Redesigning a nanobody against a TfoX C-terminal domain-containing protein

The target is a TfoX C-terminal domain-containing protein: MSQLTNLPNIGKILEKQLNTVGIKTIEDLKEIGSKEAWLKIREIDDSACYNRLCGLEGAIQNIRWFDLSDKDKKDLKDFYQFCK

The starting nanobody, numbered sequentially like the target, is: QVQLVESGGGLVQPRGSLRLSCAASGFTEHKFSLSWYRQAPGKEREMVSTIFRFAHYINYSDSVKGRFTISRDNAKNTVYLHMNSLKPEDTAVYYCNADRFTLSPWGQGTQVTVSS

Backbone model:
């Protein structure tokens, strides 16, 4: 039983990707953060999109990704565009 | 609570160099990642460079690639932005912010002025 799929927005596929890049626990994900986790996933899946980044941040905050604050969504969007 | 203090700005001639510092407190000293931003008068704040420890990732905006270098000194809990070949368009207040922590407040920043 995986701990990561207990978080919102994280299904089995994303959990496997996180495990592959060395993020195995909820504590790992919170310590590393959504932006770095997303970058590591993009190294093994170049289709990683803005919604995936939002999903990871939502998981850390224990909320659905579309419930992220406008400030957080803008911060993530600016980061996403910077890394494109 | 994480707190970041920017320093190292100043007045410099074109093609000159400066080193900005972002000193961190309240982090565990082995785990912080951050970005440099800048805001010129009348413009929105923009990302300039980022350095992530876990991902071993460093990036620069197109406008500064090849001229700016970001680095970290874990012993001093400090991240540097080494700015070379400075141009008048680099004139701005420079800020650092921790990308991992939401709602981190912006500091006072450090003014960089490149004379024309």
């Amino acid at each position: 039983m995986s701990q990561l799929t207990n978080l919102p927005n994280i299904g089995k596929i994303l959990e496997k990707q996180l495990n592959t890049v060395g993020i195995k626990t909820i504590e790992d994900l919170k310590e590393i953060g959504s932006k770095e986790a997303w970058l590591k996933i993009r190294e093994i899946d170049d289709s990683a999109c803005y919604n995936r980044l939002c999903g990871l941040e939502g998981a850390i905050q224990n909320i659905r990704w579309f419930d992220l604050s406008d400030k957080d969504k803008k911060d993530l969007k600016d980061f996403y565009q910077f890394c494109k | 609570q994480v707190q970041l203090v920017e320093s190292g700005g100043g007045l410099v001639q074109p093609r000159g160099s400066l080193r900005l510092s972002c000193a961190a407190s309240g982090f565990t000293e082995h785990k912080f990642s951050l970005s440099w931003y800048r805001q010129a008068p009348g413009k929105e704040r923009e990302m300039v460079s980022t350095i992530f420890r876990f991902a071993h990732y460093i990036n620069y905006s197109d406008s500064v690639k090849g001229r700016f270098t970001i680095s970290r000194d874990n012993a001093k809990n400090t991240v540097y932005l080494h700015m070379n070949s400075l141009k008048p368009e680099d004139t701005a207040v420079y800020y650092c912010n921790a990308d991992r922590f939401t709602l981190s407040p912006w500091g006072q920043g450090t003014q960089v002025t490149v004379s024309s």

All structures and outcomes here come from computational predictions judged at the interface, not from measurements.

The first step changes the binder by Arg53→Ala/Phe54→Trp/Asp99→Asn. In CDR2, Arg53 grazes the target's Glu36, while Phe54 rests against Ile23, Ile32, Glu36 and Lys40 and hydrogen-bonds to Glu36 through the backbone. In CDR3, Asp99 forms a salt bridge with the target's Lys35. With these changes, the predicted interaction is stronger than that of the starting design, and this variant becomes the reference, the design that further changes build on.

Trp54 keeps the old contacts and also reaches the target's Val21, and binder Ala55 gains contact with Glu36. Ala53 still only grazes Glu36, and Asn99 gives up the salt bridge. The larger ring probably covers this mostly nonpolar patch better, though the three changes share the credit.

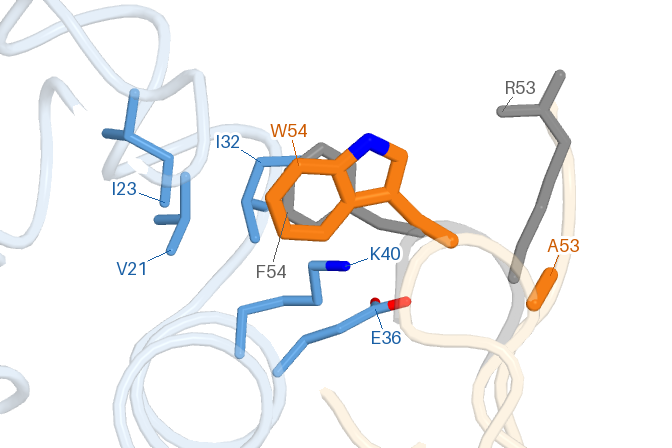
Phe54→Trp and Arg53→Ala, with old side chains in gray, new ones in orange, and target Val21, Ile23, Ile32, Glu36 and Lys40 in blue. Throughout, dashed lines are the polar contacts of just the one model drawn; only those that persist from model to model count as bonds in the text.

Next comes Ala55→Val/Asn99→Arg/Phe101→Leu. Ala55 makes a backbone hydrogen bond to the target's Glu36 and sits against Leu39 and Lys40. Asn99 brushes Lys35, and Phe101, in CDR3, lies on the target's Glu57. Incorporating these changes is predicted to reduce affinity sharply. No reliable bound arrangement emerges, so there are no new contacts to read. Valine may crowd a tight spot, and arginine may be repelled by Lys35.

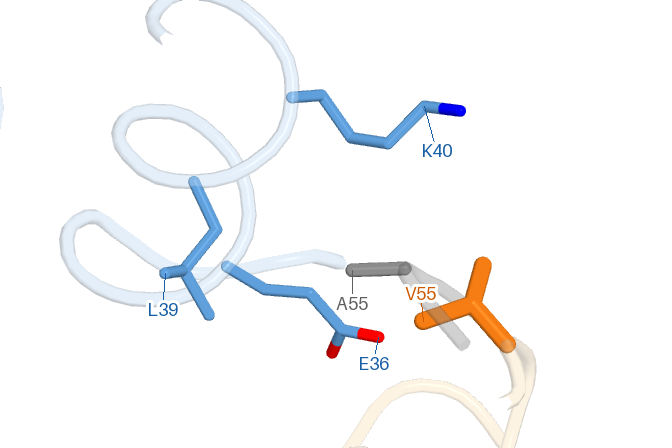
Ala55→Val, overlaid on the reference pose, with target Glu36, Leu39 and Lys40.

The third step is Trp54→Phe/Asn99→Arg/Phe101→Leu, replacing the ring that spans the target's Val21 to Lys40 patch and the CDR3 residues beside Lys35 and Glu57. In the prediction, this combination strongly disfavors binding. Again the binder finds no convincing placement. The Arg99 and Leu101 pair is common to both variants, which makes it a suspect.

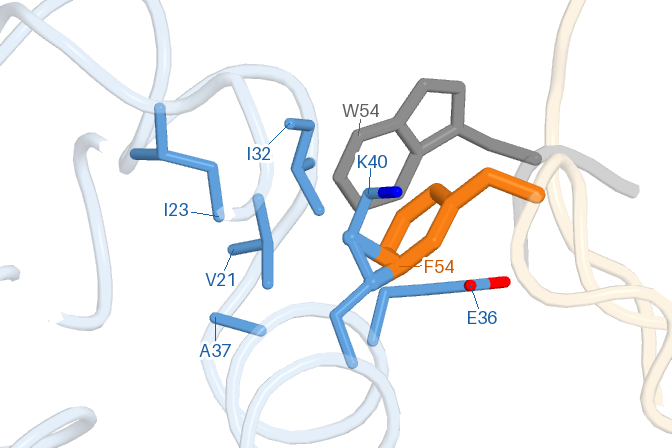
Trp54→Phe with target Val21, Ile23, Ile32, Glu36, Ala37 and Lys40.

Trp54→Arg/Ala55→His/Phe101→Arg alters two binder residues that hold the target's Glu36 and flank Lys40, plus the ring on Glu57. Predicted affinity falls far below that of the reference, and the complex is too uncertain to interpret. Plausibly, arginine is a poor match for a nonpolar patch edged by lysine, and histidine needs more room than alanine.

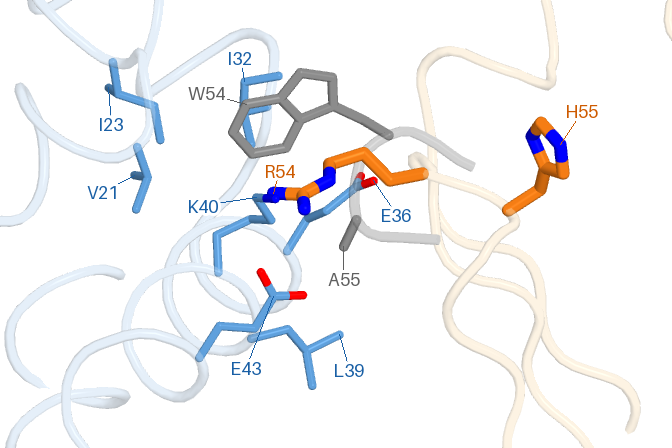
Trp54→Arg and Ala55→His, overlaid on the reference pose, with target Val21, Ile23, Ile32, Glu36, Leu39, Lys40 and Glu43.

The fifth step is Thr50→Gly/Phe101→Lys. Thr50, in CDR2, leans on the target's Phe82, and Phe101 on Glu57. Carrying these changes, the nanobody is predicted to be a stronger binder, and it becomes the new reference.

Gly50 hardly reaches Phe82, and Lys101 has no lasting contact. Elsewhere in the binder, Ala53 gains a backbone hydrogen bond to the target's Glu36, while Phe52 loses touch with Lys35. Removing bulk may let CDR2 settle more closely around Glu36, and lysine may suit an acidic neighborhood, but the contacts explain the gain only in part.

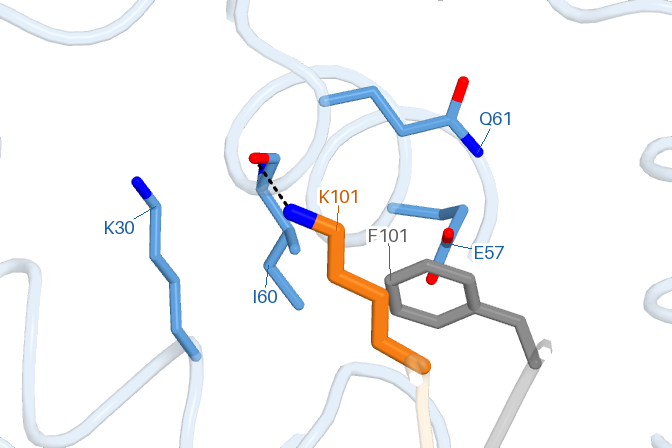
Phe101→Lys with target Lys30, Glu57, Ile60 and Gln61.

Trp54→Phe/Ala55→Val follows, at the two CDR2 positions that together cover the target's Val21, Ile23, Ile32, Glu36, Leu39 and Lys40. Introduced into the binder, the pair gives a severely compromised predicted affinity.

Phe54 touches only Ile32 and Glu36, and Val55 only Leu39 and Lys40. The backbone hydrogen bonds from binder positions 53, 54 and 55 to Glu36 all vanish, and binder Tyr57 leaves the target's Cys83. A branched valine beside a smaller ring seems to unseat the loop.

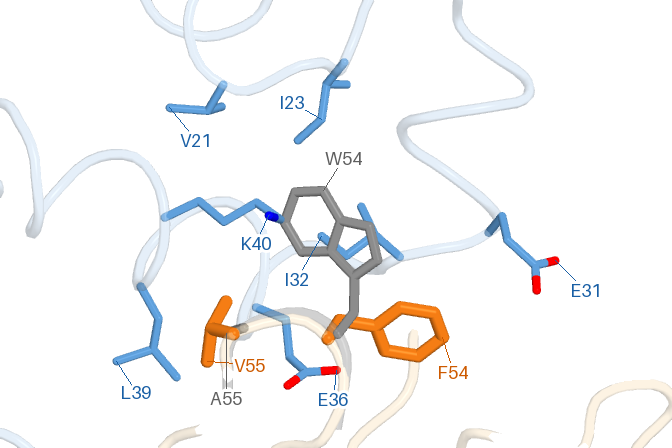
Trp54→Phe and Ala55→Val with target Val21, Ile23, Glu31, Ile32, Glu36, Leu39 and Lys40.

The seventh step is Gly50→Asn/Tyr57→Val/Asn59→His, all in CDR2. Gly50 skims the target's Phe82, Tyr57 lies against Leu39 and Cys83, and Asn59 both touches Phe82 and hydrogen-bonds to its backbone. The modelled interaction is much weaker than that of the reference.

Asn50 just grazes Phe79 and Phe82, and Val57 makes no consistent contact. His59 touches Leu39 and Phe82 without the hydrogen bond. Binder Ser61 picks up Phe82, but Trp54 loses Val21, Ile23 and Lys40, suggesting that the binder has shifted. Valine is probably too short to do the tyrosine's job.

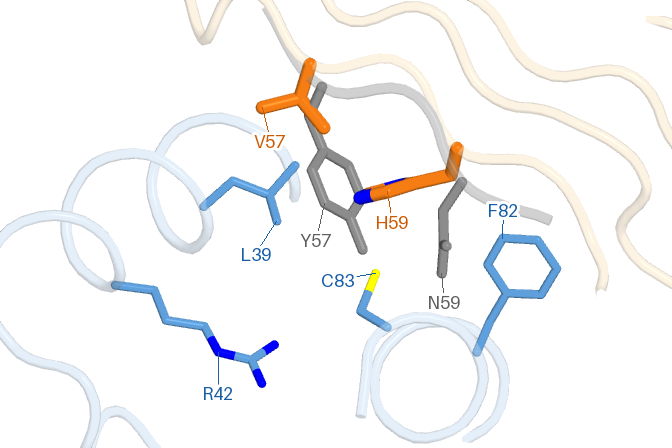
Asn59→His and Tyr57→Val with target Leu39, Arg42, Phe82 and Cys83.

Then comes Ala53→Tyr/Tyr57→Leu/Asn59→Leu. Ala53 bonds to the target's Glu36 through the backbone, while Tyr57 and Asn59 cover Leu39, Cys83 and Phe82. These changes are expected to leave affinity about the same, so the reference stays.

Tyr53 keeps the backbone bond, Leu57 holds Leu39 but not Cys83, and Leu59 rests on Phe82. Binder Trp54 trades its packing on Val21, Ile23 and Lys40 for contact with Glu31 and a backbone hydrogen bond to Lys40, and framework Glu44 nears the target's like-charged Asp78. Gains and losses apparently cancel, with leucine a reasonable partner for this nonpolar surface.

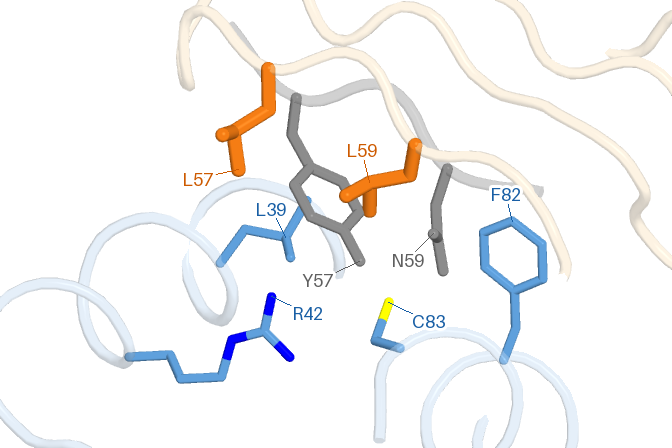
Asn59→Leu and Tyr57→Leu with target Leu39, Arg42, Phe82 and Cys83.

Trp54→Gln/Asn59→Tyr/Asn99→Gln replaces the ring on the target's Ile23 and Ile32 patch, the amide bonded to Phe82, and the light contact with Lys35. The combination is predicted to disfavor binding.

Gln54 retains only Ile32 and Glu36, and binder Ala55 loses Lys40. Tyr59 exchanges the hydrogen bond for packing on Phe79, Phe82 and Cys83, Gln99 brushes Ile32, Gly33 and Lys35, and framework Tyr37 hydrogen-bonds to the target's Lys35 and Asp75. These additions apparently cannot repay the lost bond and nonpolar coverage.

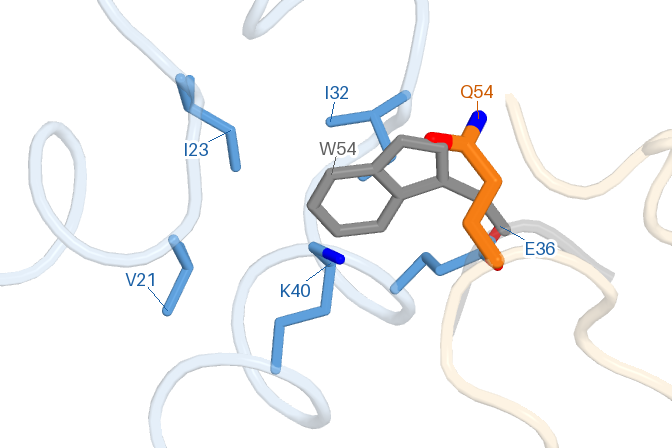
Trp54→Gln with target Val21, Ile23, Ile32, Glu36 and Lys40.

The tenth step is Ser33→Ile/Gly50→Asn/Tyr57→Val. Ser33, in CDR1, hydrogen-bonds to the target's Glu36, Gly50 sits by Phe82, and Tyr57 touches Leu39 and Cys83. Computed affinity drops steeply, and no trustworthy complex is found. Isoleucine cannot replace the serine's hydrogen bond, but the other two changes also appeared in the much weaker seventh variant, so the cause is unresolved.

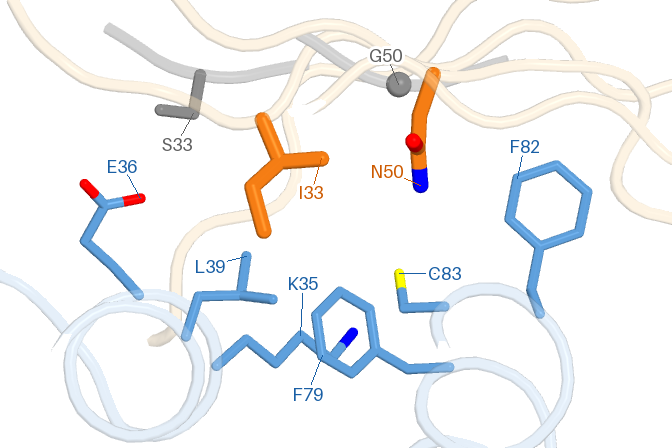
Ser33→Ile and Gly50→Asn with target Lys35, Glu36, Leu39, Phe79, Phe82 and Cys83.

Ser33→Asn/Arg100→Ala varies that same partner of Glu36, along with a CDR3 arginine that lies against the target's Glu31 and hydrogen-bonds to its backbone. So changed, the nanobody is predicted to be a weaker binder than the reference. Asn33 preserves the bond to Glu36 and adds some packing, whereas Ala100 falls out of contact. Losing the hold on Glu31 is the likelier cost.

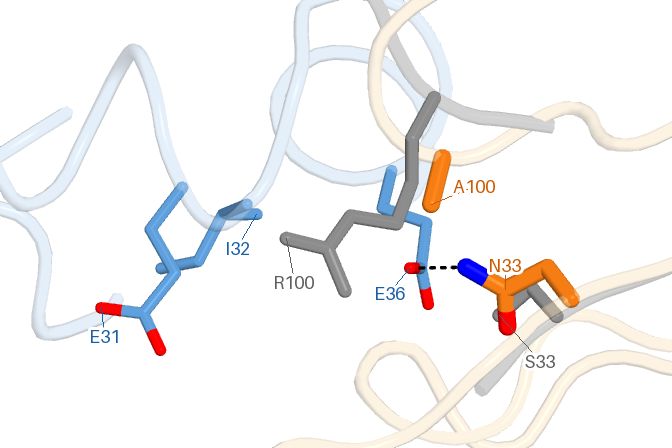
Arg100→Ala and Ser33→Asn with target Glu31, Ile32 and Glu36.

Next is Ala53→Pro/Ala55→Val/Asn99→Ser. Both alanines make backbone hydrogen bonds to the target's Glu36, and Asn99 lightly touches Lys35. The resulting affinity is badly compromised in the prediction.

Pro53 and Val55 lose both bonds, and binder Trp54 slips off Val21, Ile23 and Lys40. Ser99 still skims Lys35, and Ser33 gains some packing on Glu36. Proline has no backbone NH to donate, and valine again coincides with a loosened loop, so the damage probably lies in CDR2.

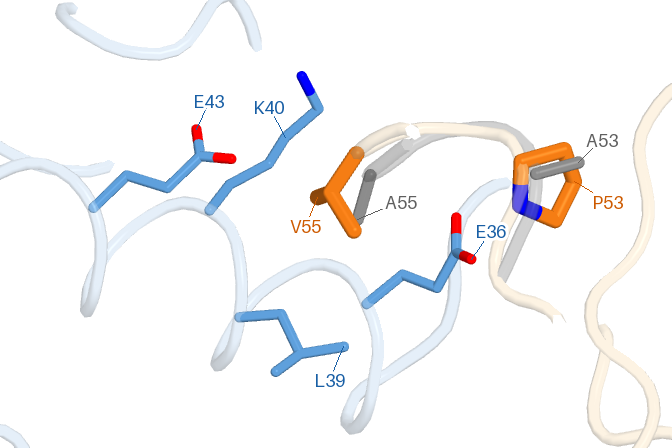
Ala55→Val and Ala53→Pro with target Glu36, Leu39, Lys40 and Glu43.

Asn99→Trp/Arg100→Tyr changes the CDR3 neighbors that brush the target's Lys35 and hold Glu31. With this pair, the binder forms a far weaker predicted interaction than the reference does.

Trp99 hydrogen-bonds to the backbone of Glu31 and Ile32 and lies on Ile32 and Gly33. Tyr100, however, finds no stable partner, and binder Trp54 loses Val21, Ile23 and Lys40. The new bulk may pull the binder out of position, on top of the cost of removing the arginine.

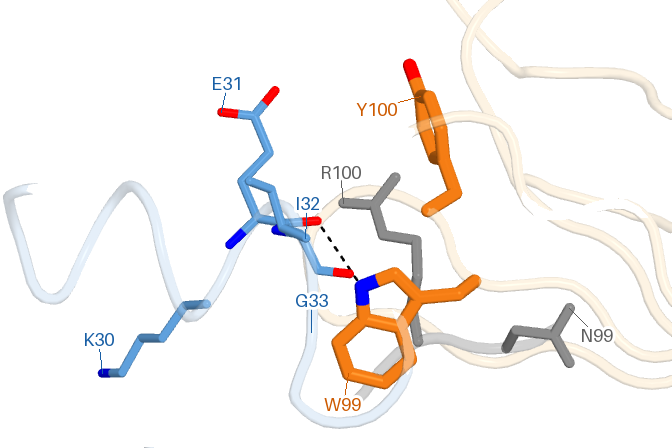
Asn99→Trp and Arg100→Tyr with target Lys30, Glu31, Ile32 and Gly33.

The fourteenth step, Ser33→Leu/Trp54→Phe/Arg100→Ser, touches all three loops: the hydrogen bond to the target's Glu36, the ring reaching Val21 and Ile23, and the contact with Glu31. Incorporating it is expected to reduce affinity greatly. The binder cannot be placed with confidence, perhaps because three attachment points are disturbed at once.

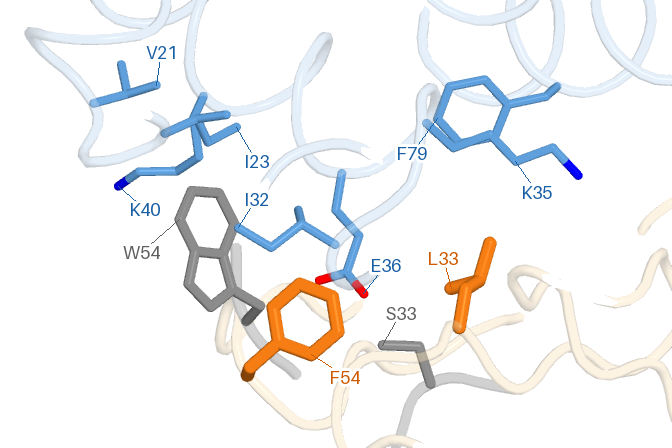
Trp54→Phe and Ser33→Leu, overlaid on the reference pose, with target Val21, Ile23, Ile32, Lys35, Glu36, Lys40 and Phe79.

Trp54→Phe/Arg100→Thr revisits the binder positions on the Val21 and Ile23 patch and on Glu31, leaving Ser33 alone. In the model, these changes disfavor binding.

Phe54 keeps its backbone bond but touches only the target's Ile32 and Glu36. Thr100 merely grazes Glu31, Ile32 and Gly33, and binder Ala55 loses its packing on Glu36 and Lys40. Both replacements seem to lack reach. The decline is milder than in the previous step, consistent with Ser33 helping to hold the complex together.

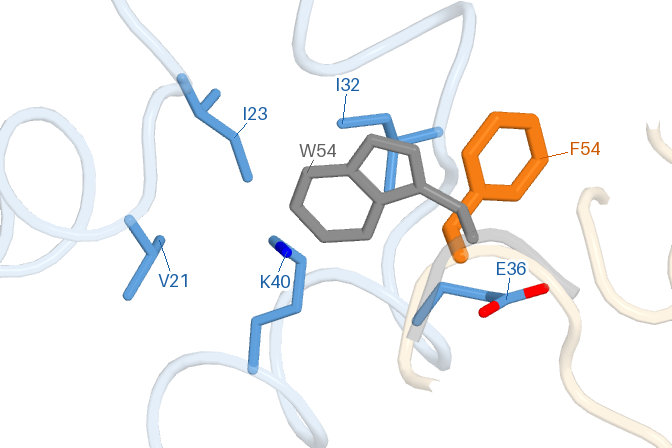
Trp54→Phe with target Val21, Ile23, Ile32, Glu36 and Lys40.

Then comes Ser33→Val/Asn99→Arg/Lys101→Leu. Ser33 bonds to the target's Glu36, Asn99 is next to Lys35, and Lys101 has no regular partner. Predicted affinity decreases markedly relative to the reference, with no credible bound structure. Both a nonpolar residue at 33 and the Arg99 and Leu101 pair have accompanied this result before, and either could be responsible.

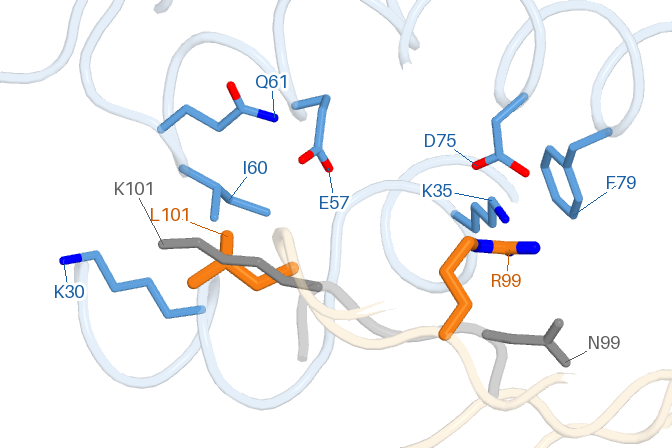
Lys101→Leu and Asn99→Arg, overlaid on the reference pose, with target Lys30, Lys35, Glu57, Ile60, Gln61, Asp75 and Phe79.

Arg100→Lys/Lys101→Arg swaps two CDR3 residues, the first holding the target's Glu31 and the second making no steady contact. By prediction, this nanobody binds about as well as the reference, which is kept. Lys100 maintains the hydrogen bond to the Glu31 backbone, though not the packing, and Arg101 stays free. A long, positively charged side chain appears to be enough at 100.

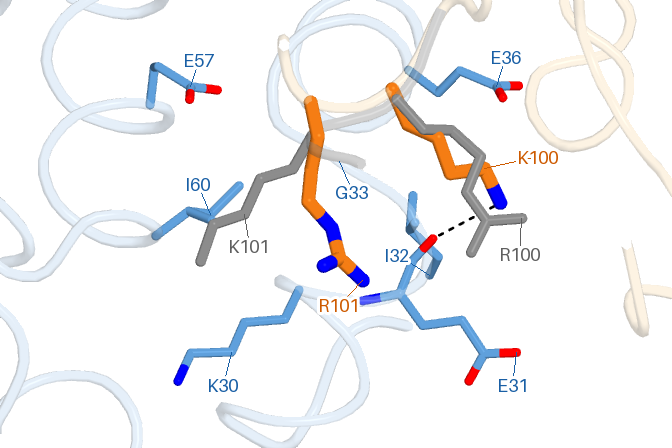
Arg100→Lys and Lys101→Arg with target Lys30, Glu31, Ile32, Gly33, Glu36, Glu57 and Ile60.

The best design overall comes from the fifth step and carries Thr50→Gly/Arg53→Ala/Phe54→Trp/Asp99→Asn/Phe101→Lys. It is predicted to bind far better than the starting nanobody, with a confidently modelled interface.

Its sequence is: QVQLVESGGGLVQPRGSLRLSCAASGFTEHKFSLSWYRQAPGKEREMVSGIFAWAHYINYSDSVKGRFTISRDNAKNTVYLHMNSLKPEDTAVYYCNANRKTLSPWGQGTQVTVSS

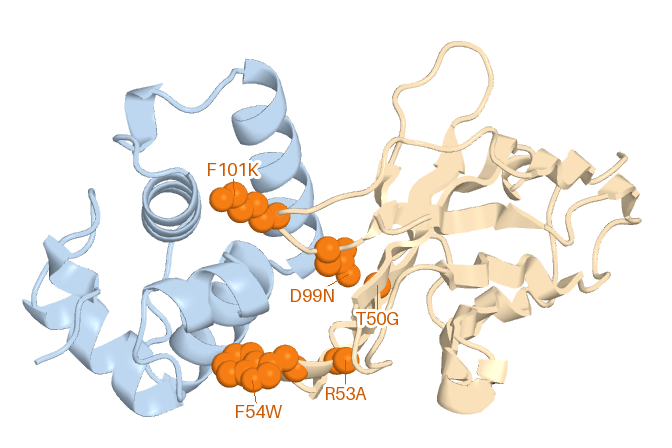
The whole final complex, with the target in pale blue, the binder in pale orange, and side chains that differ from the start as orange spheres.

The predictions favor a binder built around the target's helical Glu36, with hydrogen bonds from a small polar residue at binder position 33 and from the backbone of 53 to 55. They favor tryptophan at 54, covering the target's Val21, Ile23, Ile32 and Lys40, and a small alanine at 55. Position 53 appears more tolerant, provided its backbone bond survives.

On the target's nonpolar Leu39, Phe79, Phe82 and Cys83, the favored design places Met47, Phe52, Tyr57 and Asn59, with glycine at 50. Leucines at 57 and 59 seem acceptable. Arginine or lysine at 100 holds the backbone of the target's Glu31, and framework Glu44 adds a salt bridge to Lys74. A salt bridge to Lys35 and a ring on Glu57 both appear dispensable.

The predictions argue against nonpolar residues at binder position 33, proline at 53, replacing Trp54, enlarging Ala55, asparagine at 50 with valine at 57, arginine at 99 with leucine at 101, and an uncharged residue at 100. Since these were all tried alongside other changes, the patterns that recur deserve the most weight.